# Side-chain replacements in an antibody Fv designed against a HigA antidote protein

The target was a bacterial addiction module antidote protein of the HigA family: MSRQNDRLNPVHPGDVLREDFIKPMGLSAYAVAKAIGATPIAISLICRGKRGVSAEMALKLGRLFNVSPELWIGIQADYDLEIARLHCEKRIERDVHPLAGLQTAAA

The starting design was an antibody Fv: VH: QITLKESGPTLVKPTQTLTLTCTVSGFSLTNSFIHWIRQPPGKALEWLGVIKAKVLKRYNAAFMSRLTITKDNSKNQVVLTMNNMDPVDTATYYCARLATKRKPEDYWGQGTLVTVSS VL: DIQMTQSPSSLSASVGDRVTITCKASQDVRSSVAWYQQKPGKAPKLLIYDASSRHTGVPDRFSGSGYGTDFTFTISSLQPEDIATYFCQQDINFKPTFGQGTKLEIK

Predicted starting complex, target first:
Amino acid sequence: MSRQNDRLNPVHPGDVLREDFIKPMGLSAYAVAKAIGATPIAISLICRGKRGVSAEMALKLGRLFNVSPELWIGIQADYDLEIARLHCEKRIERDVHPLAGLQTAAA
Amino acid sequence: QITLKESGPTLVKPTQTLTLTCTVSGFSLTNSFIHWIRQPPGKALEWLGVIKAKVLKRYNAAFMSRLTITKDNSKNQVVLTMNNMDPVDTATYYCARLATKRKPEDYWGQGTLVTVSS
Amino acid sequence: DIQMTQSPSSLSASVGDRVTITCKASQDVRSSVAWYQQKPGKAPKLLIYDASSRHTGVPDRFSGSGYGTDFTFTISSLQPEDIATYFCQQDINFKPTFGQGTKLEIK
């Protein structure tokens, strides 16, 4: 059984950066920023969930931590979509309708 | 010697929860991506999910609502939990550490057949 | 998610023939494609990683090529022991997906 709160707290790429890379490796936001040519404030904002990971940042973090940059972009996209679902999915489903006369690619 | 081995029940009744354990040895579980993959008899491989650490997990969208992967580094174990099993979930379940460009070594467990029936 | 469309679904060829199997990714996966051989009752065996690199111990007759969305796997001279099902797999963002497989038979 999944933990009840996992679906209410989407995973931000900064959560992954902080908890699965920075903390376990004994690094700091400052050390990461220096290594990739970013400001410590930029890294701190990402780790706090206040800033997303851009494509350029994904390249830098991917290089630094030896993972594909697409890991970061994928997590960012999943986060953005889940946030949108929580805030506006019901309204969109009410107000926007599938185009009449079109068959879906899945059909 | 790097090994992964799946263990757990081989027969589960419909609606029950499946718990499978992947026990690893010969490498650091802490920094490894461990995947769960299943294969229904005679069918294609289905990726279920991956875990690297406490937060970094990814799941196949088709299974997200009933699937949890957890990791216990002290026991060298990765655990798959899948709720509300159905006969269509009958498959061989594998855990694996998949090759990447920088780590081109690929390791699979032997697999365990899980049958879901009354 | 990224879909891998593999063709053909089955193939019959003679010993010594050149065999070609293709996969198309639904979006750019760069070189992050692997090819697997699977015999009945066994876990998949890695043959090719990173689109074109042979895994250790894999005979020279197996090769792969491609970048982006279109990928090709070739057996240059088919041997009797090559009877198996072959799968492509992408893993650019740690959400791997597999082709549906190609069952290879010897005439």
């Amino acid at each position: 059984m999944s933990r009840q709160n996992d679906r209410l707290n989407p995973v931000h790429p900064g959560d992954v950066l902080r908890e699965d890379f920075i903390k376990p490796m004994g690094l700091s936001a400052y050390a990461v920023a220096k290594a990739i040519g970013a400001t410590p404030i930029a890294i701190s904002l990402i780790c706090r969930g206040k800033r997303g990971v851009s494509a350029e940042m994904a390249l830098k973090l991917g290089r630094l931590f030896n993972v594909s940059p697409e890991l970061w972009i994928g997590i960012q996209a999943d986060y953005d979509l889940e946030i949108a679902r929580l805030h506006c999915e019901k309204r969109i489903e009410r107000d926007v309708h599938p185009l009449a006369g079109l068959q879906t690619a899945a059909a | 010697q790097i090994t992964l081995k799946e263990s757990g029940p081989t027969l589960v009744k419909p609606t029950q929860t499946l718990t499978l354990t992947c026990t690893v040895s010969g490498f650091s579980l802490t920094n490894s991506f461990i995947h769960w993959i299943r294969q229904p008899p005679g069918k294609a491989l289905e990726w279920l999910g991956v875990i690297k650490a406490k937060v970094l997990k990814r799941y196949n969208a088709a299974f997200m609502s009933r699937l949890t992967i957890t990791k216990d580094n002290s026991k060298n174990q990765v655990v798959l939990t899948m709720n509300n099993m159905d006969p269509v979930d009958t498959a061989t379940y594998y855990c694996a550490r998949l090759a990447t460009k920088r780590k081109p070594e690929d390791y699979w467990g032997q697999g365990t057949l899980v049958t879901v029936s009354s | 998610d990224i879909q891998m469309t593999q063709s053909p679904s089955s193939l019959s060829a003679s010993v010594g023939d050149r065999v070609t199997i293709t996969c198309k990714a639904s979006q750019d996966v760069r070189s992050s494609v692997a090819w697997y051989q699977q015999k009945p009752g066994k876990a998949p065996k890695l043959l090719i990683y990173d689109a074109s690199s042979r895994h250790t111990g894999v005979p020279d007759r197996f090769s792969g090529s491609g970048y982006g969305t279109d990928f090709t796997f070739t057996i240059s001279s088919l041997q009797p022991e090559d009877i198996a099902t072959y799968f492509c797999q992408q893993d650019i963002n740690f959400k791997p997906t597999f082709g549906q497989g190609t069952k290879l038979e010897i005439k």

Heavy- and light-chain residues carry the prefixes H: and L: and are numbered sequentially along each chain; target residues have no prefix. All structures and binding effects described here were computed, and none is an experimental observation.

The site comprised mainly helical residues between Asp15 and Met25, the loop from Asn66 to Ser68, and helical residues between Pro69 and Asp78. It combined acidic side chains with nonpolar ones such as Val16 and Leu71. Initially, CDR-H2 lay against Asp20 and its neighbours, CDR-H3 reached Asn66, and CDR-L3 covered Glu70 and Leu71.

## The heavy-chain loops

Bearing the replacements H:Lys54 to Ile and H:Arg102 to His, the first variant was predicted to bind less strongly than the start. The lysine had formed a salt bridge with Glu19, and the arginine a hydrogen bond with Asn66. Disturbing either could have been costly, but no reliable complex emerged to distinguish them.

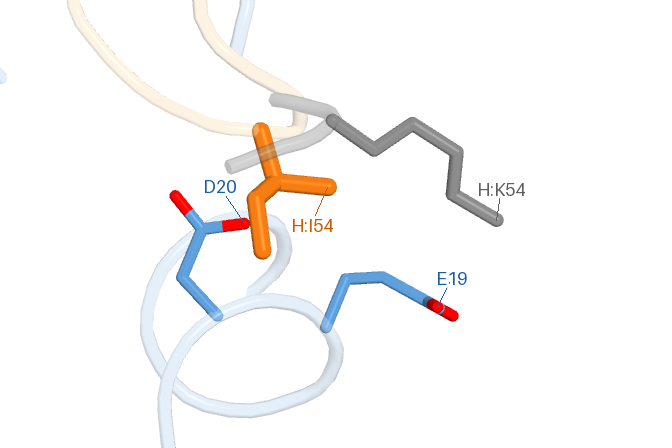
H:Lys54 to Ile beside Glu19 and Asp20, with the old side chain gray, the new one orange and target residues blue. Only one of the repeated predictions is pictured each time, with dashes for its possible hydrogen bonds; only those that persist from model to model count as bonds in the text.

The H:Arg58 to Phe variant was expected to bind about as well as the running best and was not retained. Arginine had paired with Asp78 and hydrogen-bonded to the Gly74 backbone, whereas phenylalanine rested on Leu71 and Ile75. The pose shifted, bringing L:Arg30 into a salt bridge with Glu70 but breaking two CDR-L3 contacts, so gains and losses may have cancelled.

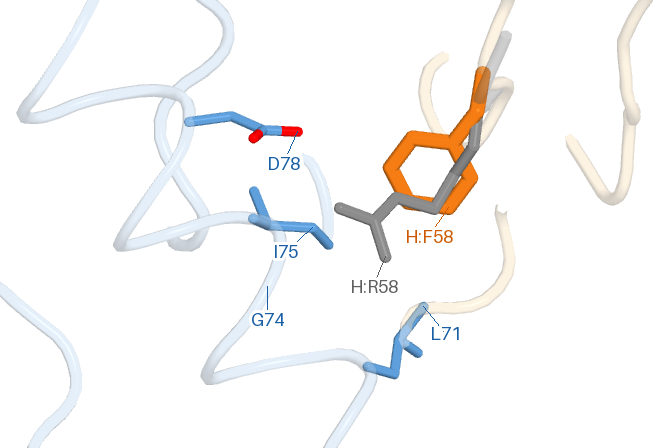
H:Arg58 to Phe with Leu71, Gly74, Ile75 and Asp78.

Predicted affinity following H:Val55 to Thr and H:Lys101 to Gly turned out lower, with no dependable pose. The valine had nestled against Asp15, Val16, Glu19 and Asp20, while the lysine had no persistent contact. Burying a hydroxyl or loosening CDR-H3 with glycine might have been responsible.

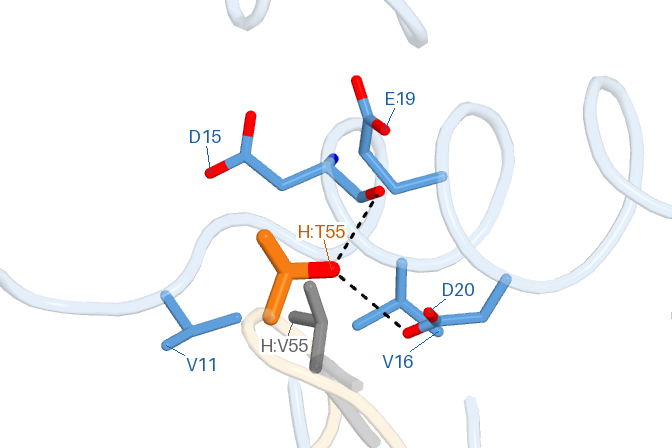
H:Val55 to Thr among Val11, Asp15, Val16, Glu19 and Asp20.

The effect of H:Lys103 to Asn was to improve predicted binding, and this variant became the running best. Neither residue touched the target steadily, so contacts did not explain the gain. Removing one of three consecutive positive charges may have helped CDR-H3 indirectly.

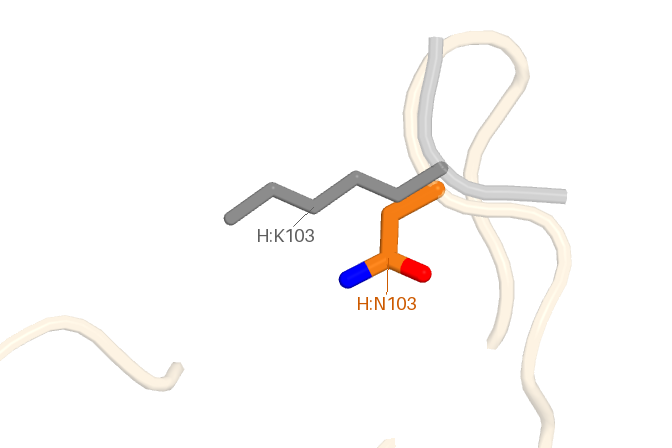
H:Lys103 to Asn, with no target residue close enough to draw.

Relative to the running best, H:Leu56 to Tyr with H:Arg102 to Lys made a far poorer predicted binder, which could not be placed with confidence. The leucine had lain against Val16 and Leu71, and the arginine had hydrogen-bonded to Asn66 and the Val67 backbone. Tyrosine may have been too bulky, or lysine unable to sustain both bonds.

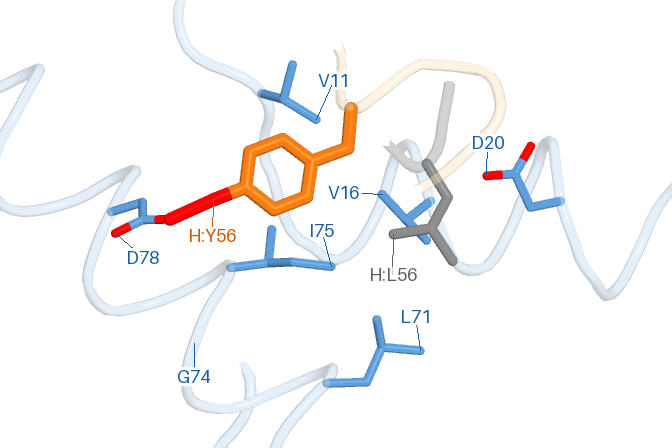
H:Leu56 to Tyr amid target residues including Val16, Asp20 and Leu71.

## The surface from Asn66 to Asp78 and the adjoining helix

With L:Phe94 to Lys, the binder was computed to bind far less strongly and had no well-defined pose. The ring had rested on Leu71, and a flexible, charged side chain apparently could not stand in for it in this background.

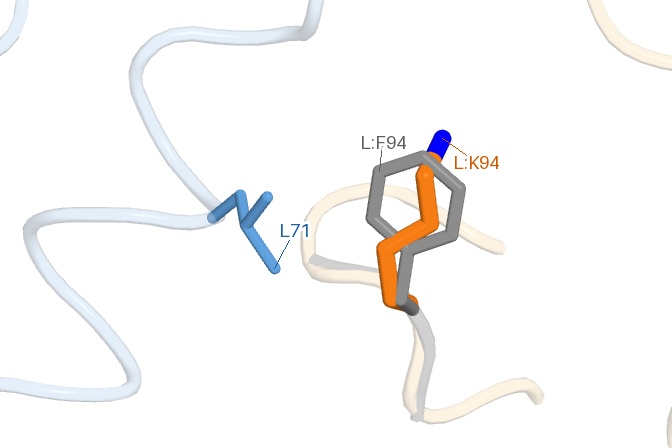
L:Phe94 to Lys near Leu71, with the variant laid onto the earlier design's pose.

The H:Arg102 to Tyr variant was expected to bind much as the running best did and was set aside. Hydrogen bonds to Asn66 and Val67 gave way to packing along Asn66, Val67 and Ser68, while contacts elsewhere rearranged. The broad ring plausibly offset the lost polar interactions.

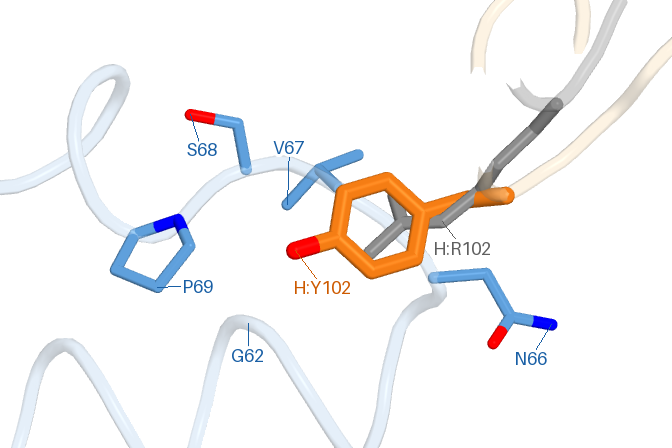
H:Arg102 to Tyr with Gly62 and Asn66 through Pro69.

Modelled affinity after H:Lys54 to Ala was much lower, and the binding geometry was uncertain. In the running best this lysine only grazed Asp20, too little to account for the loss. Longer-range attraction to the acidic helix may have mattered, which would also fit the earlier variant containing isoleucine here.

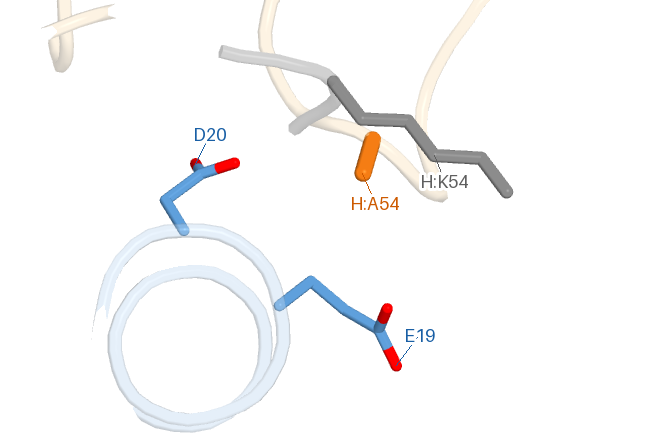
H:Lys54 to Ala beside Glu19 and Asp20.

What H:Arg58 to Val and H:Arg102 to Trp did together was reduce predicted binding sharply, leaving no credible complex. Valine could not reproduce the salt bridge to Asp78 and probably lacked phenylalanine's reach. Tryptophan might equally have fitted poorly where arginine had bonded to Asn66 and Val67.

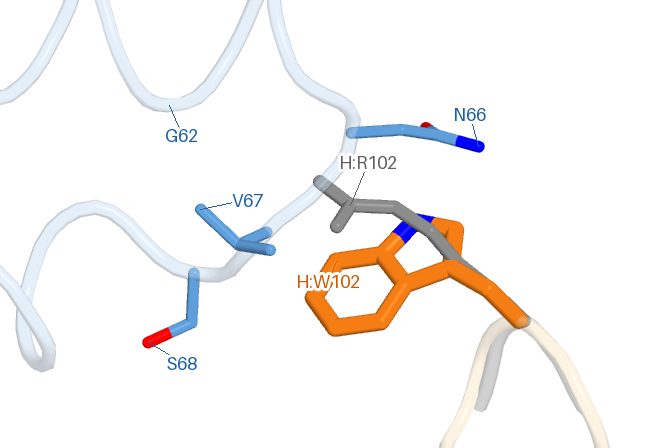
H:Arg102 to Trp near Gly62, Asn66, Val67 and Ser68, with the variant laid onto the earlier design's pose.

Compared with the running best, L:Arg30 to Gly with L:Ile92 to Val gave a much poorer predicted binder of uncertain orientation. Both original residues had engaged Glu70, arginine through a salt bridge and isoleucine through packing. Shortening both probably left that glutamate poorly held, although their shares could not be separated.

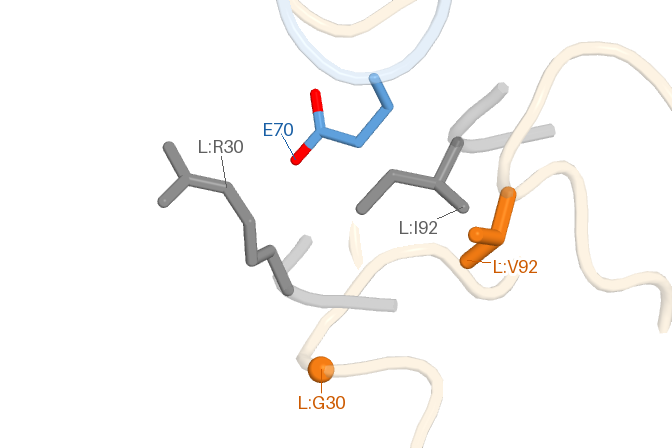
L:Ile92 to Val and L:Arg30 to Gly around Glu70.

Carrying H:Arg102 to Met, the binder was predicted to bind less strongly and yielded no trustworthy pose. Methionine could not supply arginine's hydrogen bonds to Asn66 and Val67, and presumably lacked the compensating surface of tyrosine.

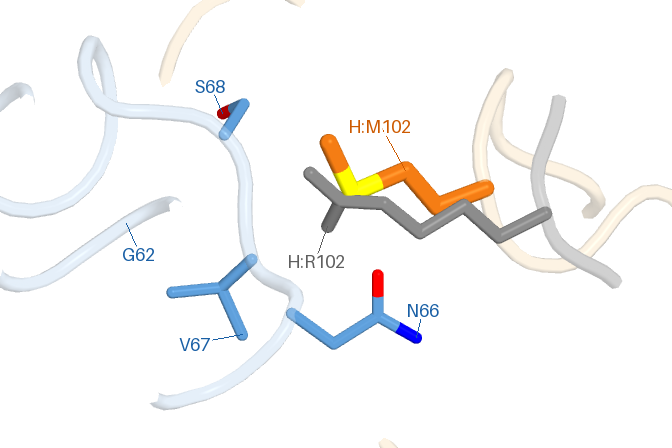
H:Arg102 to Met near Gly62, Asn66, Val67 and Ser68.

## CDR-H2 around Asp20

The H:Ala53 to Gly variant was expected to bind more avidly than the running best and was carried forward. Contact between this position and Asp20 dwindled, but H:Lys52 gained a hydrogen bond to the Asp20 backbone, H:Val55 reached Val11, and L:Phe94 met Val67. Removing the methyl group seemingly let the loop settle more favorably, even though H:Val55 lost its packing against Asp20 and H:Arg58 left Gly74.

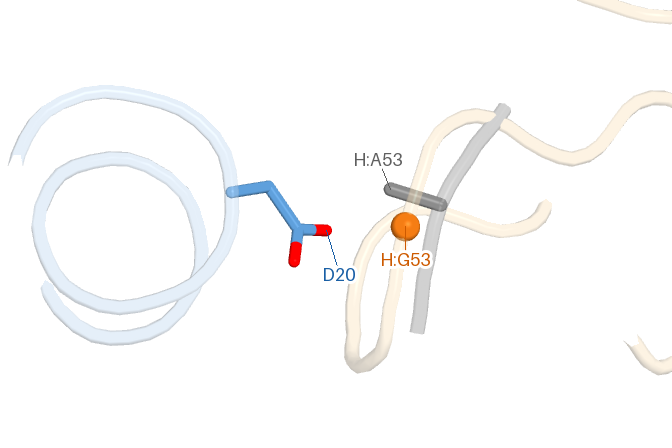
H:Ala53 to Gly beside Asp20.

Computed affinity following H:Lys52 to Arg and L:Phe94 to Lys turned out higher, and both were kept. The arginine preserved the bond to the Asp20 backbone and the contact with Phe21, while L:Lys94 touched Leu71 but no longer Val67. These contacts did not explain the gain. Since the same light-chain replacement had fared badly alone, its effect probably depended on H:Arg52, H:Gly53 or both.

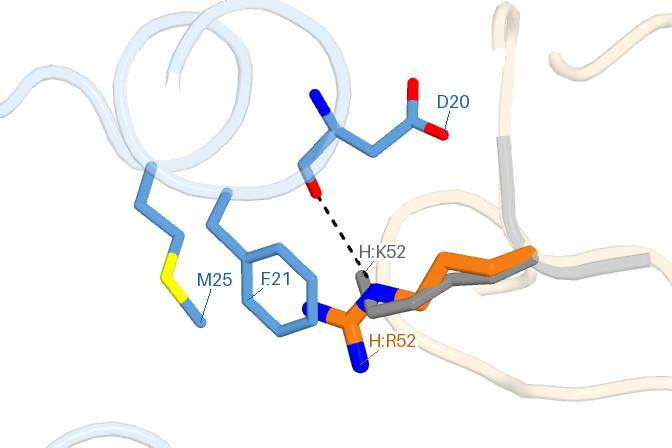
H:Lys52 to Arg with Asp20, Phe21 and Met25.

Changing H:Val55 to Leu did essentially nothing to predicted binding, so valine stayed. Leucine met the same residues, Val11, Asp15, Val16 and Glu19, and kept the main-chain hydrogen bond to Asp20. Its extra carbon apparently added little useful packing.

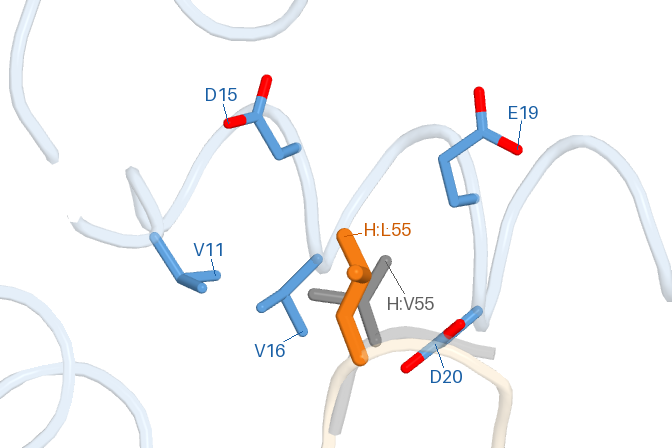
H:Val55 to Leu among Val11, Asp15, Val16, Glu19 and Asp20.

## CDR-L1 together with the heavy-chain loops

Relative to the running best, H:Arg102 to Leu with L:Ser32 to Tyr made a better predicted binder, and the pair was retained. Arginine by then lay against Asn66 without its earlier hydrogen bonds, close to the like-charged Arg63. Leucine kept the Asn66 contact without that charge, and tyrosine reached Ser68 where serine had made no lasting contact. Relieved repulsion, added packing or both could have contributed.

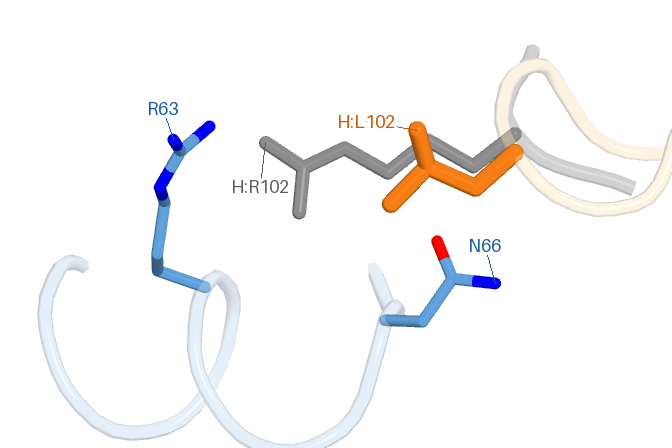
H:Arg102 to Leu beside Arg63 and Asn66.

Bearing H:Leu56 to Ile and L:Arg30 to Tyr, the binder was predicted to bind far less strongly. Isoleucine maintained the contacts with Val16 and Asp20, but tyrosine merely leaned on Glu70 where arginine had formed a salt bridge. H:Arg58 also lost Leu71 and its salt bridge with Asp78. The two lost ion pairs probably outweighed a new hydrogen bond from L:Tyr32 to Glu70 and renewed packing of H:Val55 against Asp20.

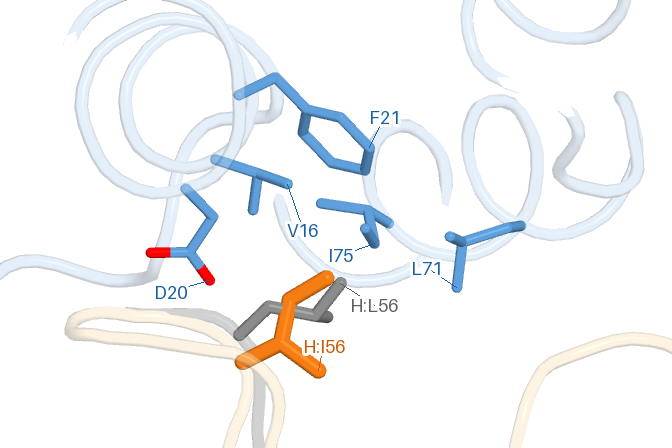
H:Leu56 to Ile with Val16, Asp20, Phe21, Leu71 and Ile75.

## The interface as a whole

The best design overall combined H:Lys52 to Arg, H:Ala53 to Gly, H:Arg102 to Leu, H:Lys103 to Asn, L:Ser32 to Tyr and L:Phe94 to Lys. It was predicted to bind far better than the start, through a confidently modelled interface.

Its sequence was: VH: QITLKESGPTLVKPTQTLTLTCTVSGFSLTNSFIHWIRQPPGKALEWLGVIRGKVLKRYNAAFMSRLTITKDNSKNQVVLTMNNMDPVDTATYYCARLATKLNPEDYWGQGTLVTVSS VL: DIQMTQSPSSLSASVGDRVTITCKASQDVRSYVAWYQQKPGKAPKLLIYDASSRHTGVPDRFSGSGYGTDFTFTISSLQPEDIATYFCQQDINKKPTFGQGTKLEIK

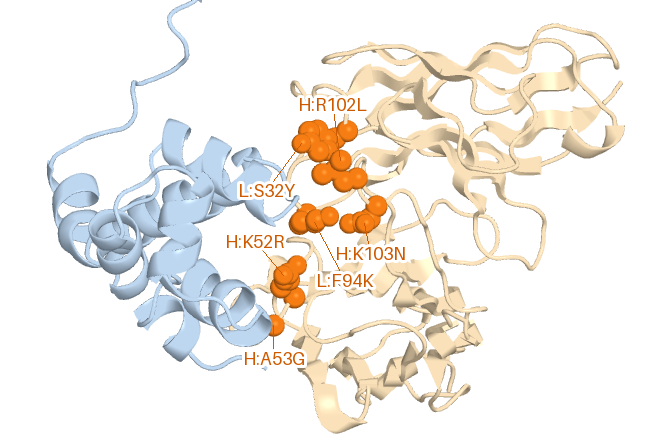
The whole final complex, with the target pale blue, the binder pale orange and side chains that differ from the start as orange spheres.

The predictions favored a binder that held Asp20 through the CDR-H2 main chain, with glycine at H:53, valine or leucine at H:55 and leucine at H:56 against Val16. Around this core they favored positive side chains: H:Arg52 and H:Lys54 near Asp20, L:Arg30 at Glu70, and H:Arg58 at Asp78, although phenylalanine served about as well at H:58. From Asn66 to Glu70 they favored packing by L:Ile92 and by H:Leu102 and L:Tyr32 together, with neutral asparagine at H:103, just outside the contacts.

They disfavored alanine at H:54, methionine at H:102, and the paired replacements that made H:55 polar, altered H:Leu56, shortened H:58 to valine or removed the charged partner of Glu70. Lysine at L:94 was favored only alongside H:Arg52 and H:Gly53, so its effect should not be expected to transfer to another background.